# Design review: a minibinder for a DUF4376 protein

The target is a DUF4376 domain-containing protein from Pseudomonadota.

Target sequence: MKYYVNADGRYLGGWDAEPPEGAVEVESAPSDARQPWLGDGWGDIPAEPITTAAVDAERNRRISTGFEFGGHIFQSRLPDGVNPGDWEVFSGKALEALIAVMGGAQTGDLRWSDPDEDFAWIAADNSRVPMDAQTVIELGKAASAHRSRCTFAGSDLKAKSPIPADYSDDKWWP

Starting binder: QSLSNYFNNDNNKELLRRALRYVEEHPDDEDLAAAVAAFAFDVLSRFGDDDEDLYRRAARMAERADEDLYEFFRRLR

The predicted pose of the binder on its target:
Amino acid sequence: MKYYVNADGRYLGGWDAEPPEGAVEVESAPSDARQPWLGDGWGDIPAEPITTAAVDAERNRRISTGFEFGGHIFQSRLPDGVNPGDWEVFSGKALEALIAVMGGAQTGDLRWSDPDEDFAWIAADNSRVPMDAQTVIELGKAASAHRSRCTFAGSDLKAKSPIPADYSDDKWWP
Amino acid sequence: QSLSNYFNNDNNKELLRRALRYVEEHPDDEDLAAAVAAFAFDVLSRFGDDDEDLYRRAARMAERADEDLYEFFRRLR
Repeated sequence: MKYYVNADGRYLGGWDAEPPEGAVEVESAPSDARQPWLGDGWGDIPAEPITTAAVDAERNRRISTGFEFGGHIFQSRLPDGVNPGDWEVFSGKALEALIAVMGGAQTGDLRWSDPDEDFAWIAADNSRVPMDAQTVIELGKAASAHRSRCTFAGSDLKAKSPIPADYSDDKWWP
Repeated sequence: QSLSNYFNNDNNKELLRRALRYVEEHPDDEDLAAAVAAFAFDVLSRFGDDDEDLYRRAARMAERADEDLYEFFRRLR
């Protein structure tokens, strides 16, 4: 049994007689047929290409890890089919706060959302952070910026050809 | 009390419509336009919404105030 590659170094198999035309004999079969012949030995199995789906998953993971605002970390979980996550609340409360400010809500007013109850946002450590409407608008802008930056970083990665194998390294992300 | 029941996509879209109307009636307030555009991004991008009027109005707000966000709105559809 003799072993052969084509002119590009791709393994063709083993033959006892009549190998394919243009085949080049090599000393041994590879451990895996995908290994390229490098002229003096077998190389590593080629890495699978990074997909846009893999970049999207990493983007979503980074969106979901939380963000810092005003000395606190706030949760930013995306929906997971059971829990709706935090993003509908960011959107809704930020818009409600904006409407309250347009309606004359004053700085320091904690009753802008409910006249009977001071408003507070629950941070990732479960502390209650009192916020007026103006502060909730700024929190919403910080949340939006966090998601935007992750989204654009993922978009930039997906535009590369090929997508870098190290796409998950922090250097690619905000 | 579930905040998701109060802040579902239909309710957030109605809040967004109110905010957009206000910004459209006050065209000189660029900071307000940027804020509304950012919040529209959160509402519209998450659900793949086909409300073309709402999308276009939000994109116009972004164009006035935030080139990076405007580019993202343009790609969202």

All structures and binding effects here are computed estimates that only experiments could confirm.

## 1. A19→M

Swapping in A19→M is predicted to leave the design a weaker binder. In the parent, at this point the starting design, binder A19 only grazes target L95 and M102. The methionine variant cannot be placed reliably on the target, so crowding by the longer side chain is only a possible cause. The edit is dropped.

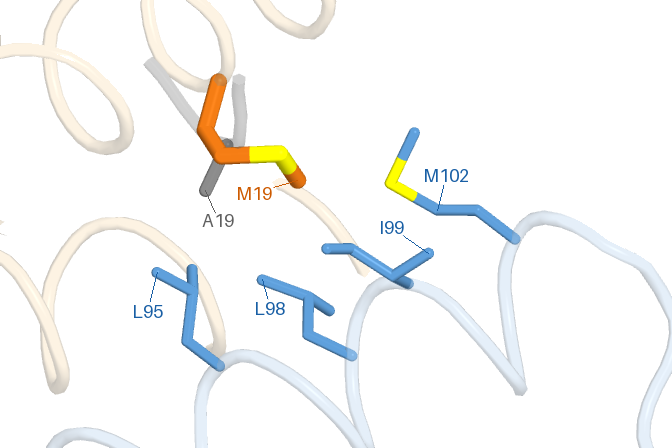
A19→M near target L95, L98, I99 and M102, with the old side chain gray, the new one orange and target residues blue. Here and below, any dashes link polar atoms that lie close in one sampled model; only those that persist from model to model count as bonds in the text.

## 2. F39→Y

In the predictions, F39→Y appears to compromise binding. Binder F39, on helix 2, nestles among target A94, L95, I137, G140 and K141, whereas the variant has no dependable pose. Tyrosine adds only a hydroxyl, which suggests that this largely nonpolar pocket lacks the room or a hydrogen-bond partner for it. F39 stays.

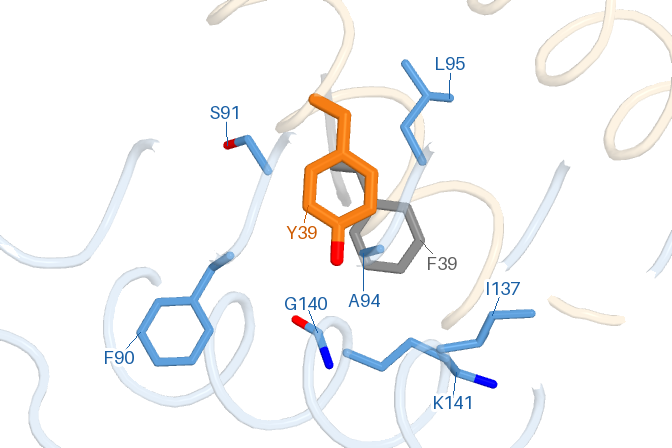
F39→Y among target A94, L95, I137, G140 and K141.

## 3. F72→Y

The expectation is that F72→Y leaves binding about unchanged. Binder F72, on helix 4, rests against target F152. Tyrosine keeps that contact and also reaches target T151, so either ring seems to serve. The parent retains F72.

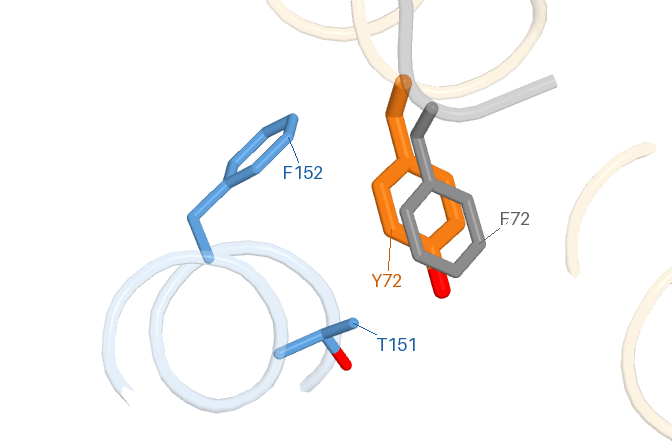
F72→Y beside target T151 and F152.

## 4. F41→Q

F41→Q, within binder helix 2, is modelled to disfavor binding. Binder F41 only brushes target S144 and S148, yet with glutamine the complex becomes uncertain. Such light contacts do not explain the loss, and the edit is discarded.

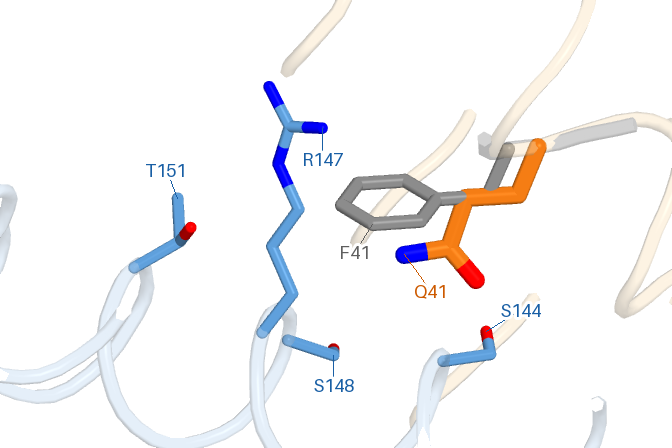
F41→Q near target S144, R147, S148 and T151.

## 5. L16→I and F41→Q

The variant carrying L16→I and F41→Q has decreased predicted affinity. In the parent, binder L16 lies against target L95 and binder F41 skims target S144 and S148; the variant has no trustworthy placement. Since F41→Q is unfavorable alone, the effect of isoleucine remains open. Neither edit is kept.

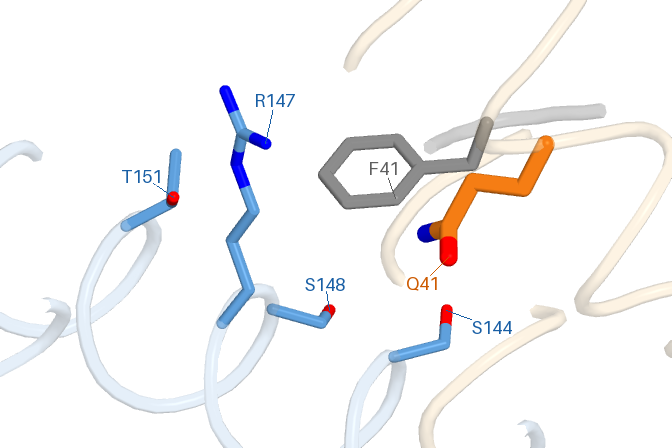
The F41→Q edit of this pair, with target S144, R147, S148 and T151.

## 6. D42→F

Relative to the parent, D42→F keeps computed affinity near baseline. Binder D42, on helix 2, makes only glancing contact with target W87, S91, S144 and R147. Phenylalanine settles against target W87, F90, S91, A143 and S144. There is evidently surface to cover here, but the cost of fitting a rigid ring may offset the added packing. The parent is unchanged.

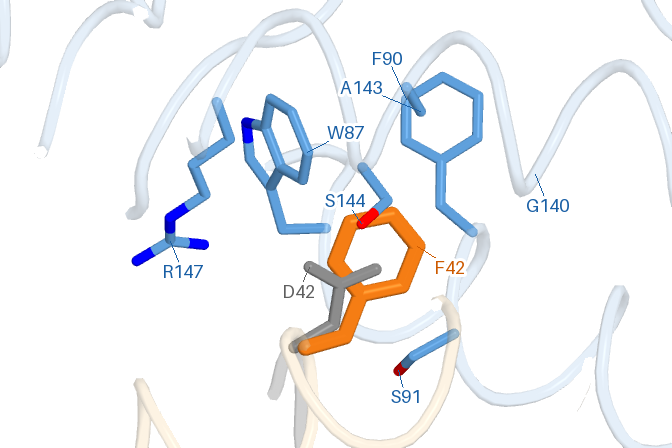
D42→F among target W87, F90, S91, A143, S144 and R147.

## 7. L15→Q

Introducing L15→Q is expected to make the design a weaker binder. Binder L15, on helix 1, covers target G92, L95 and I99, and no reliable complex emerges with glutamine. A polar amide is probably a poor match for this nonpolar stretch of target helix. L15 stays.

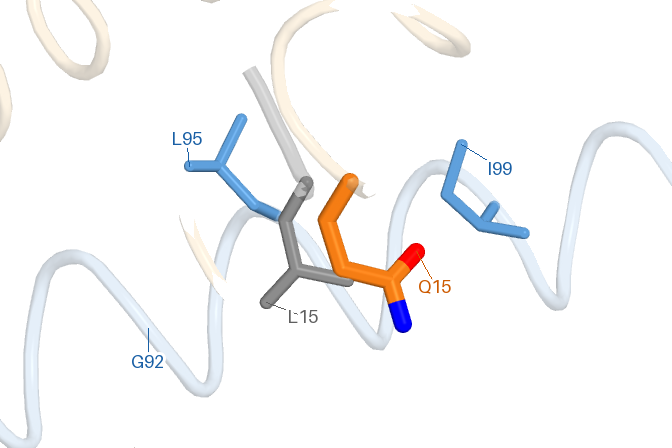
L15→Q facing target G92, L95 and I99.

## 8. S2→N and R46→V

As modelled, S2→N together with R46→V appears to boost binding greatly. Binder S2, in the N-terminal loop, has no consistent partner, while N2 lies against target Q75 and hydrogen-bonds to it. Binder R46, on helix 2, bonds to the backbone of target W87 but holds its positive charge close to target R147. Valine gives up that bond, removes the charge and leans on target E88.

Elsewhere, the backbones of binder Q1 and L3 gain hydrogen bonds to target N126 and Q75, respectively, and L3 meets target I122. Binder F7 and L15 leave target G92, and binder N12 loses its bond to the target E88 backbone. Loop anchoring and relief of repulsion are both plausible causes, and the trial does not separate them. Both edits enter the parent.

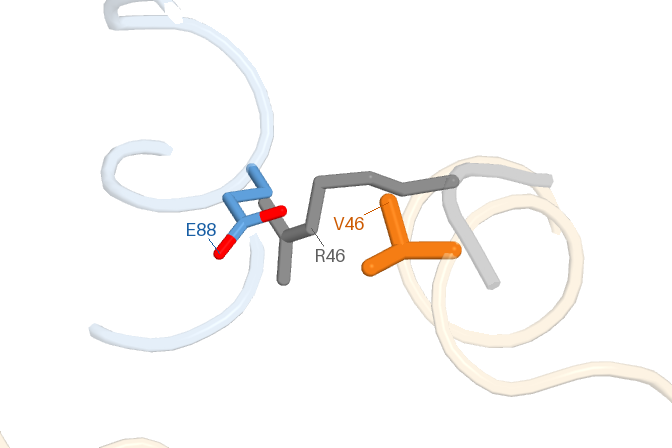
R46→V beside target E88, with the old binder laid onto the new pose.

## 9. L3→K and A19→E

The prediction is that L3→K with A19→E weakens binding severely. Binder L3 sits against target I122 and N126, with backbone bonds to target Q75 and N126, while binder A19 grazes target L95, L98 and I99. The variant has no credible pose. Both edits bring charge toward nonpolar side chains, so either could be responsible, and both are dropped.

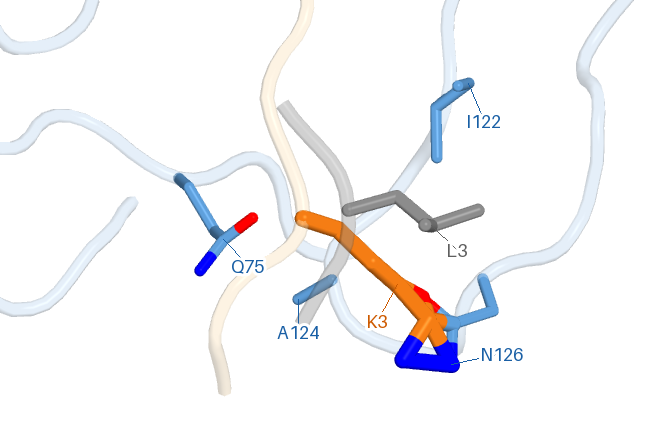
L3→K near target Q75, I122, A124 and N126.

## 10. N2→D and A38→F

N2→D in the binder's loop, combined with A38→F in helix 2, is computed to disfavor binding. Aspartate loses asparagine's hydrogen bond to target Q75 and only skims target Q75, A124 and N126. Binder A38 brushes target S91 and S144, and the much larger phenylalanine merely brushes S144.

Binder L15, L32 and A35 gain packing on target L95, M102 and L98, respectively, but binder L3 loses its bond to target Q75, and binder F39 and D42 lose contacts with target S91. Neither edit can be singled out, and neither is kept.

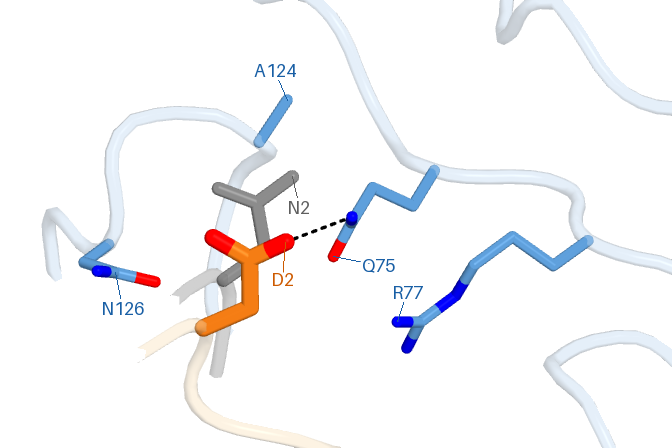
N2→D near target Q75, R77, A124 and N126.

## 11. N12→L

The N12→L variant's predicted affinity increases. Binder N12, on helix 1, hardly reaches target G92 and L95, whereas leucine presses against target S91 and the pose shifts. Binder N2 now lies on target W121 and bonds to the backbone of target I122, and binder F7 regains target G92. The backbone bonds from binder Q1 to target N126 and binder L3 to target Q75 go, as does L3's packing on target I122. The benefit may come from both nonpolar packing and the new seating. L12 is carried forward.

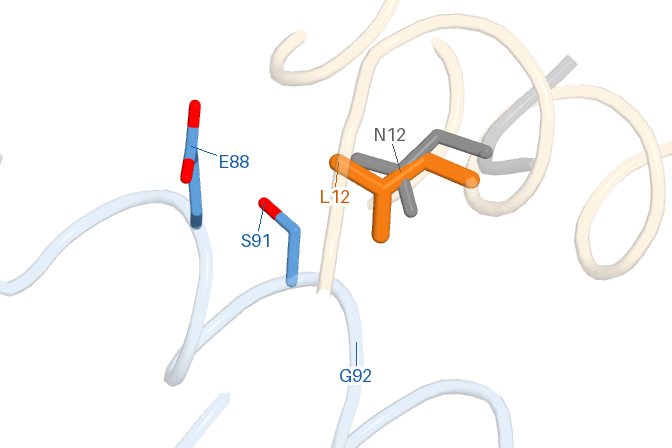
N12→L near target E88, S91 and G92, with the old binder laid onto the new pose.

## 12. A19→K

Against the new parent, A19→K sharply lowers modelled affinity. Binder A19 lightly touches target L95, L98 and M102, and the lysine variant cannot be positioned with confidence. A long, charged side chain probably suits neither the space nor the greasy surroundings. The edit is rejected.

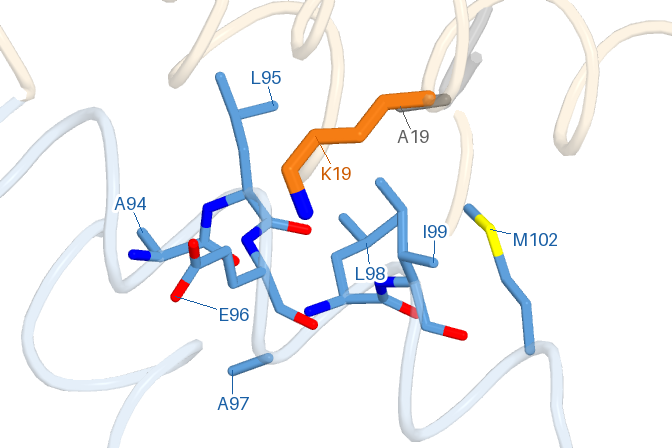
A19→K near target L95, L98, I99 and M102, with the variant laid onto the parent's pose.

## 13. A19→S

Swapping in A19→S is predicted to give a weaker binder. Serine grazes target L95 and L98 as alanine does, with target I99 in place of M102. Further away, binder N2 loses its hold on target W121 and I122, and binder F39 leaves target L98. Even a small polar group seems unwelcome here, so size is probably not the only constraint. A19 stays.

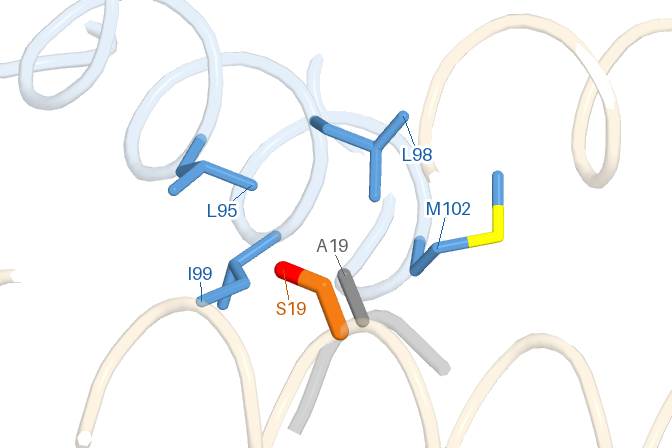
A19→S facing target L95, L98, I99 and M102.

## 14. D42→H

By the computed estimate, D42→H appears to compromise binding badly. In this parent, binder D42 touches and hydrogen-bonds to target S144. Histidine instead lies against target W87 and S91, bonding to S91. Binder F41 gains target S148, but binder N2 loses target W121 and I122. A rigid, polar ring may fit only at the expense of the loop's seating, though the contacts do not fully explain so large a drop. The edit is discarded.

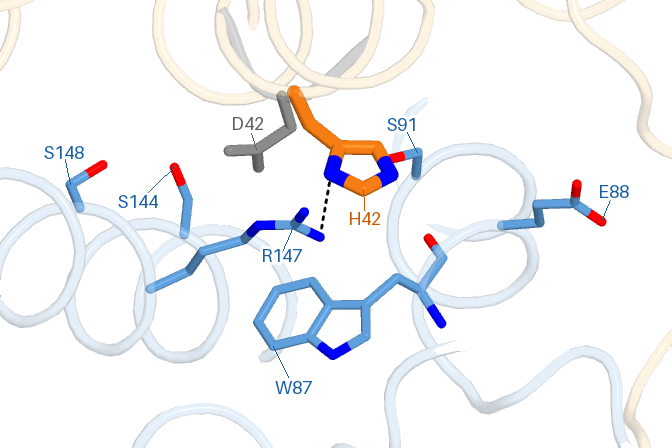
D42→H among target W87, S91, S144 and R147.

## 15. D42→M

The expectation is that D42→M strengthens binding by a large margin. Methionine trades aspartate's hydrogen bond to target S144 for packing across target W87, F90, S91, G140, A143 and S144, bridging two helical stretches. Binder F41 also settles onto target R147, S148 and T151, while binder F72 leaves target S148 and binder R75 leaves target F152 and S155.

A flexible, nonpolar chain can probably follow this groove better than the phenylalanine or histidine rings, although phenylalanine is tested only in an earlier parent. M42 joins the parent.

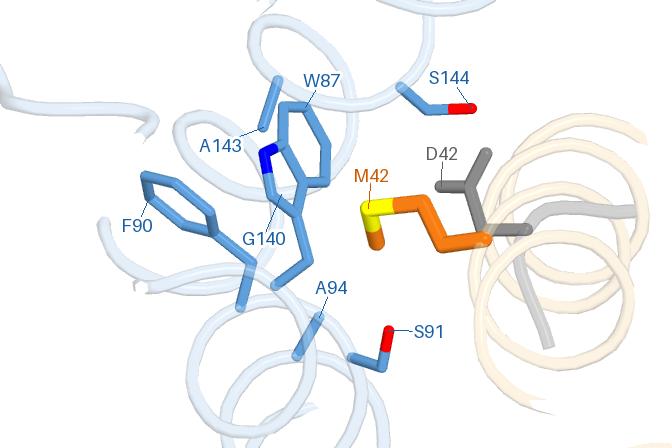
D42→M among target W87, F90, S91, G140, A143 and S144.

## 16. L16→H

L16→H, within binder helix 1, is predicted to disfavor binding strongly. Binder L16 rests on target L95, and histidine leaves no dependable pose to inspect. A flat, polar ring is likely a poor substitute in this leucine-to-leucine contact. L16 stays.

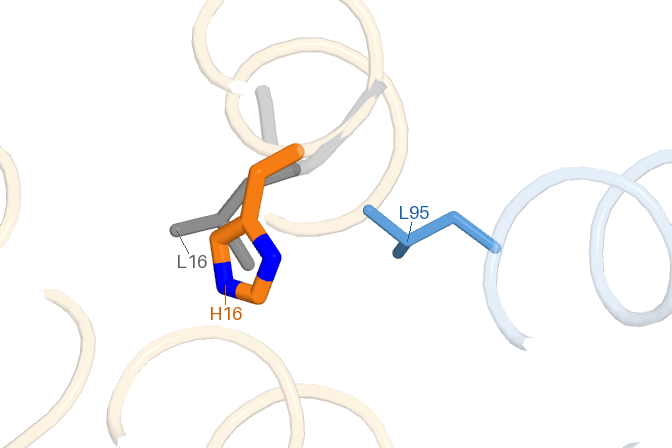
L16→H beside target L95.

## 17. F41→H

The F41→H variant's computed affinity decreases. Binder F41 now spans target R147, S148, T151 and F152, while histidine only skims S148. Binder D68 and L69 also lose target F152. New contacts from binder E71, F72 and R75 to target F152, S148 and S155, respectively, apparently fail to compensate. As with glutamine, a more polar side chain seems unable to replace the phenyl ring, and F41 stays.

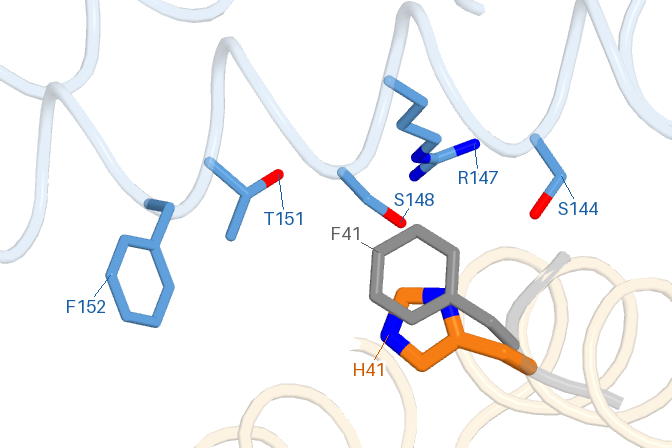
F41→H near target R147, S148, T151 and F152.

## 18. L15→F

With the parent as the baseline, L15→F greatly lowers predicted affinity. Binder L15 contacts target L95 and E96, whereas phenylalanine contacts L95 and I99. Binder N2, F7 and F41 lose target W121, E96 and T151, respectively, although binder R75 gains a hydrogen bond to target S155 and a salt bridge with target D156. Such scattered changes suggest that the bulkier ring disturbs the binder's seating. The edit is dropped.

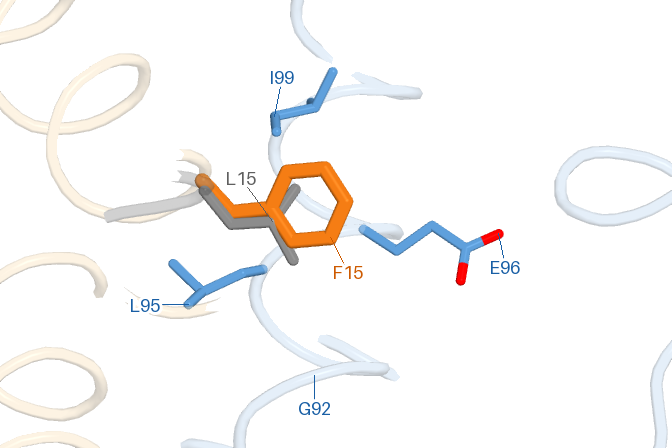
L15→F facing target G92, L95, E96 and I99.

## The resulting design and what the target wants

The best design carries S2→N, N12→L, D42→M and R46→V. Its interface is confidently modelled, and it is predicted to bind far better than the start.

Final binder: QNLSNYFNNDNLKELLRRALRYVEEHPDDEDLAAAVAAFAFMVLSVFGDDDEDLYRRAARMAERADEDLYEFFRRLR

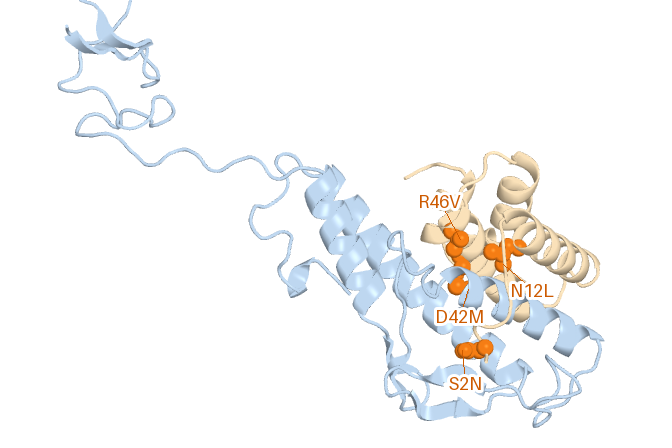
The whole final complex, with the target pale blue, the binder pale orange and side chains that differ from the start as orange spheres.

The predictions favor a nonpolar core on binder helix 2. Position 39 suits phenylalanine, without a hydroxyl, in the pocket around target A94, L95 and I137. Position 42 does best with flexible methionine between target W87, F90 and A143, the largest gain traceable to a single edit. Position 41 prefers phenylalanine to glutamine or histidine against target R147, S148, T151 and F152. Nearby, binder position 72 accepts either phenylalanine or tyrosine, at least in the starting design.

On binder helix 1, the predictions favor leucines at 12, 15 and 16, along the target helix bearing S91 and L95, and a small, nonpolar alanine at 19. Binder N2 and V46 are favored as a pair, ending up against target W121 and W87, with their separate contributions unknown.

The edits to avoid, on this computed evidence, put polar or charged groups against target L95, L98, I99 and M102, extra bulk at binder 15 or 19, or histidine at binder 42. Positive charge beside target R147 may also be costly. Added local contact is not enough: the favored side chains appear to fit their own site while keeping the rest of the binder well seated.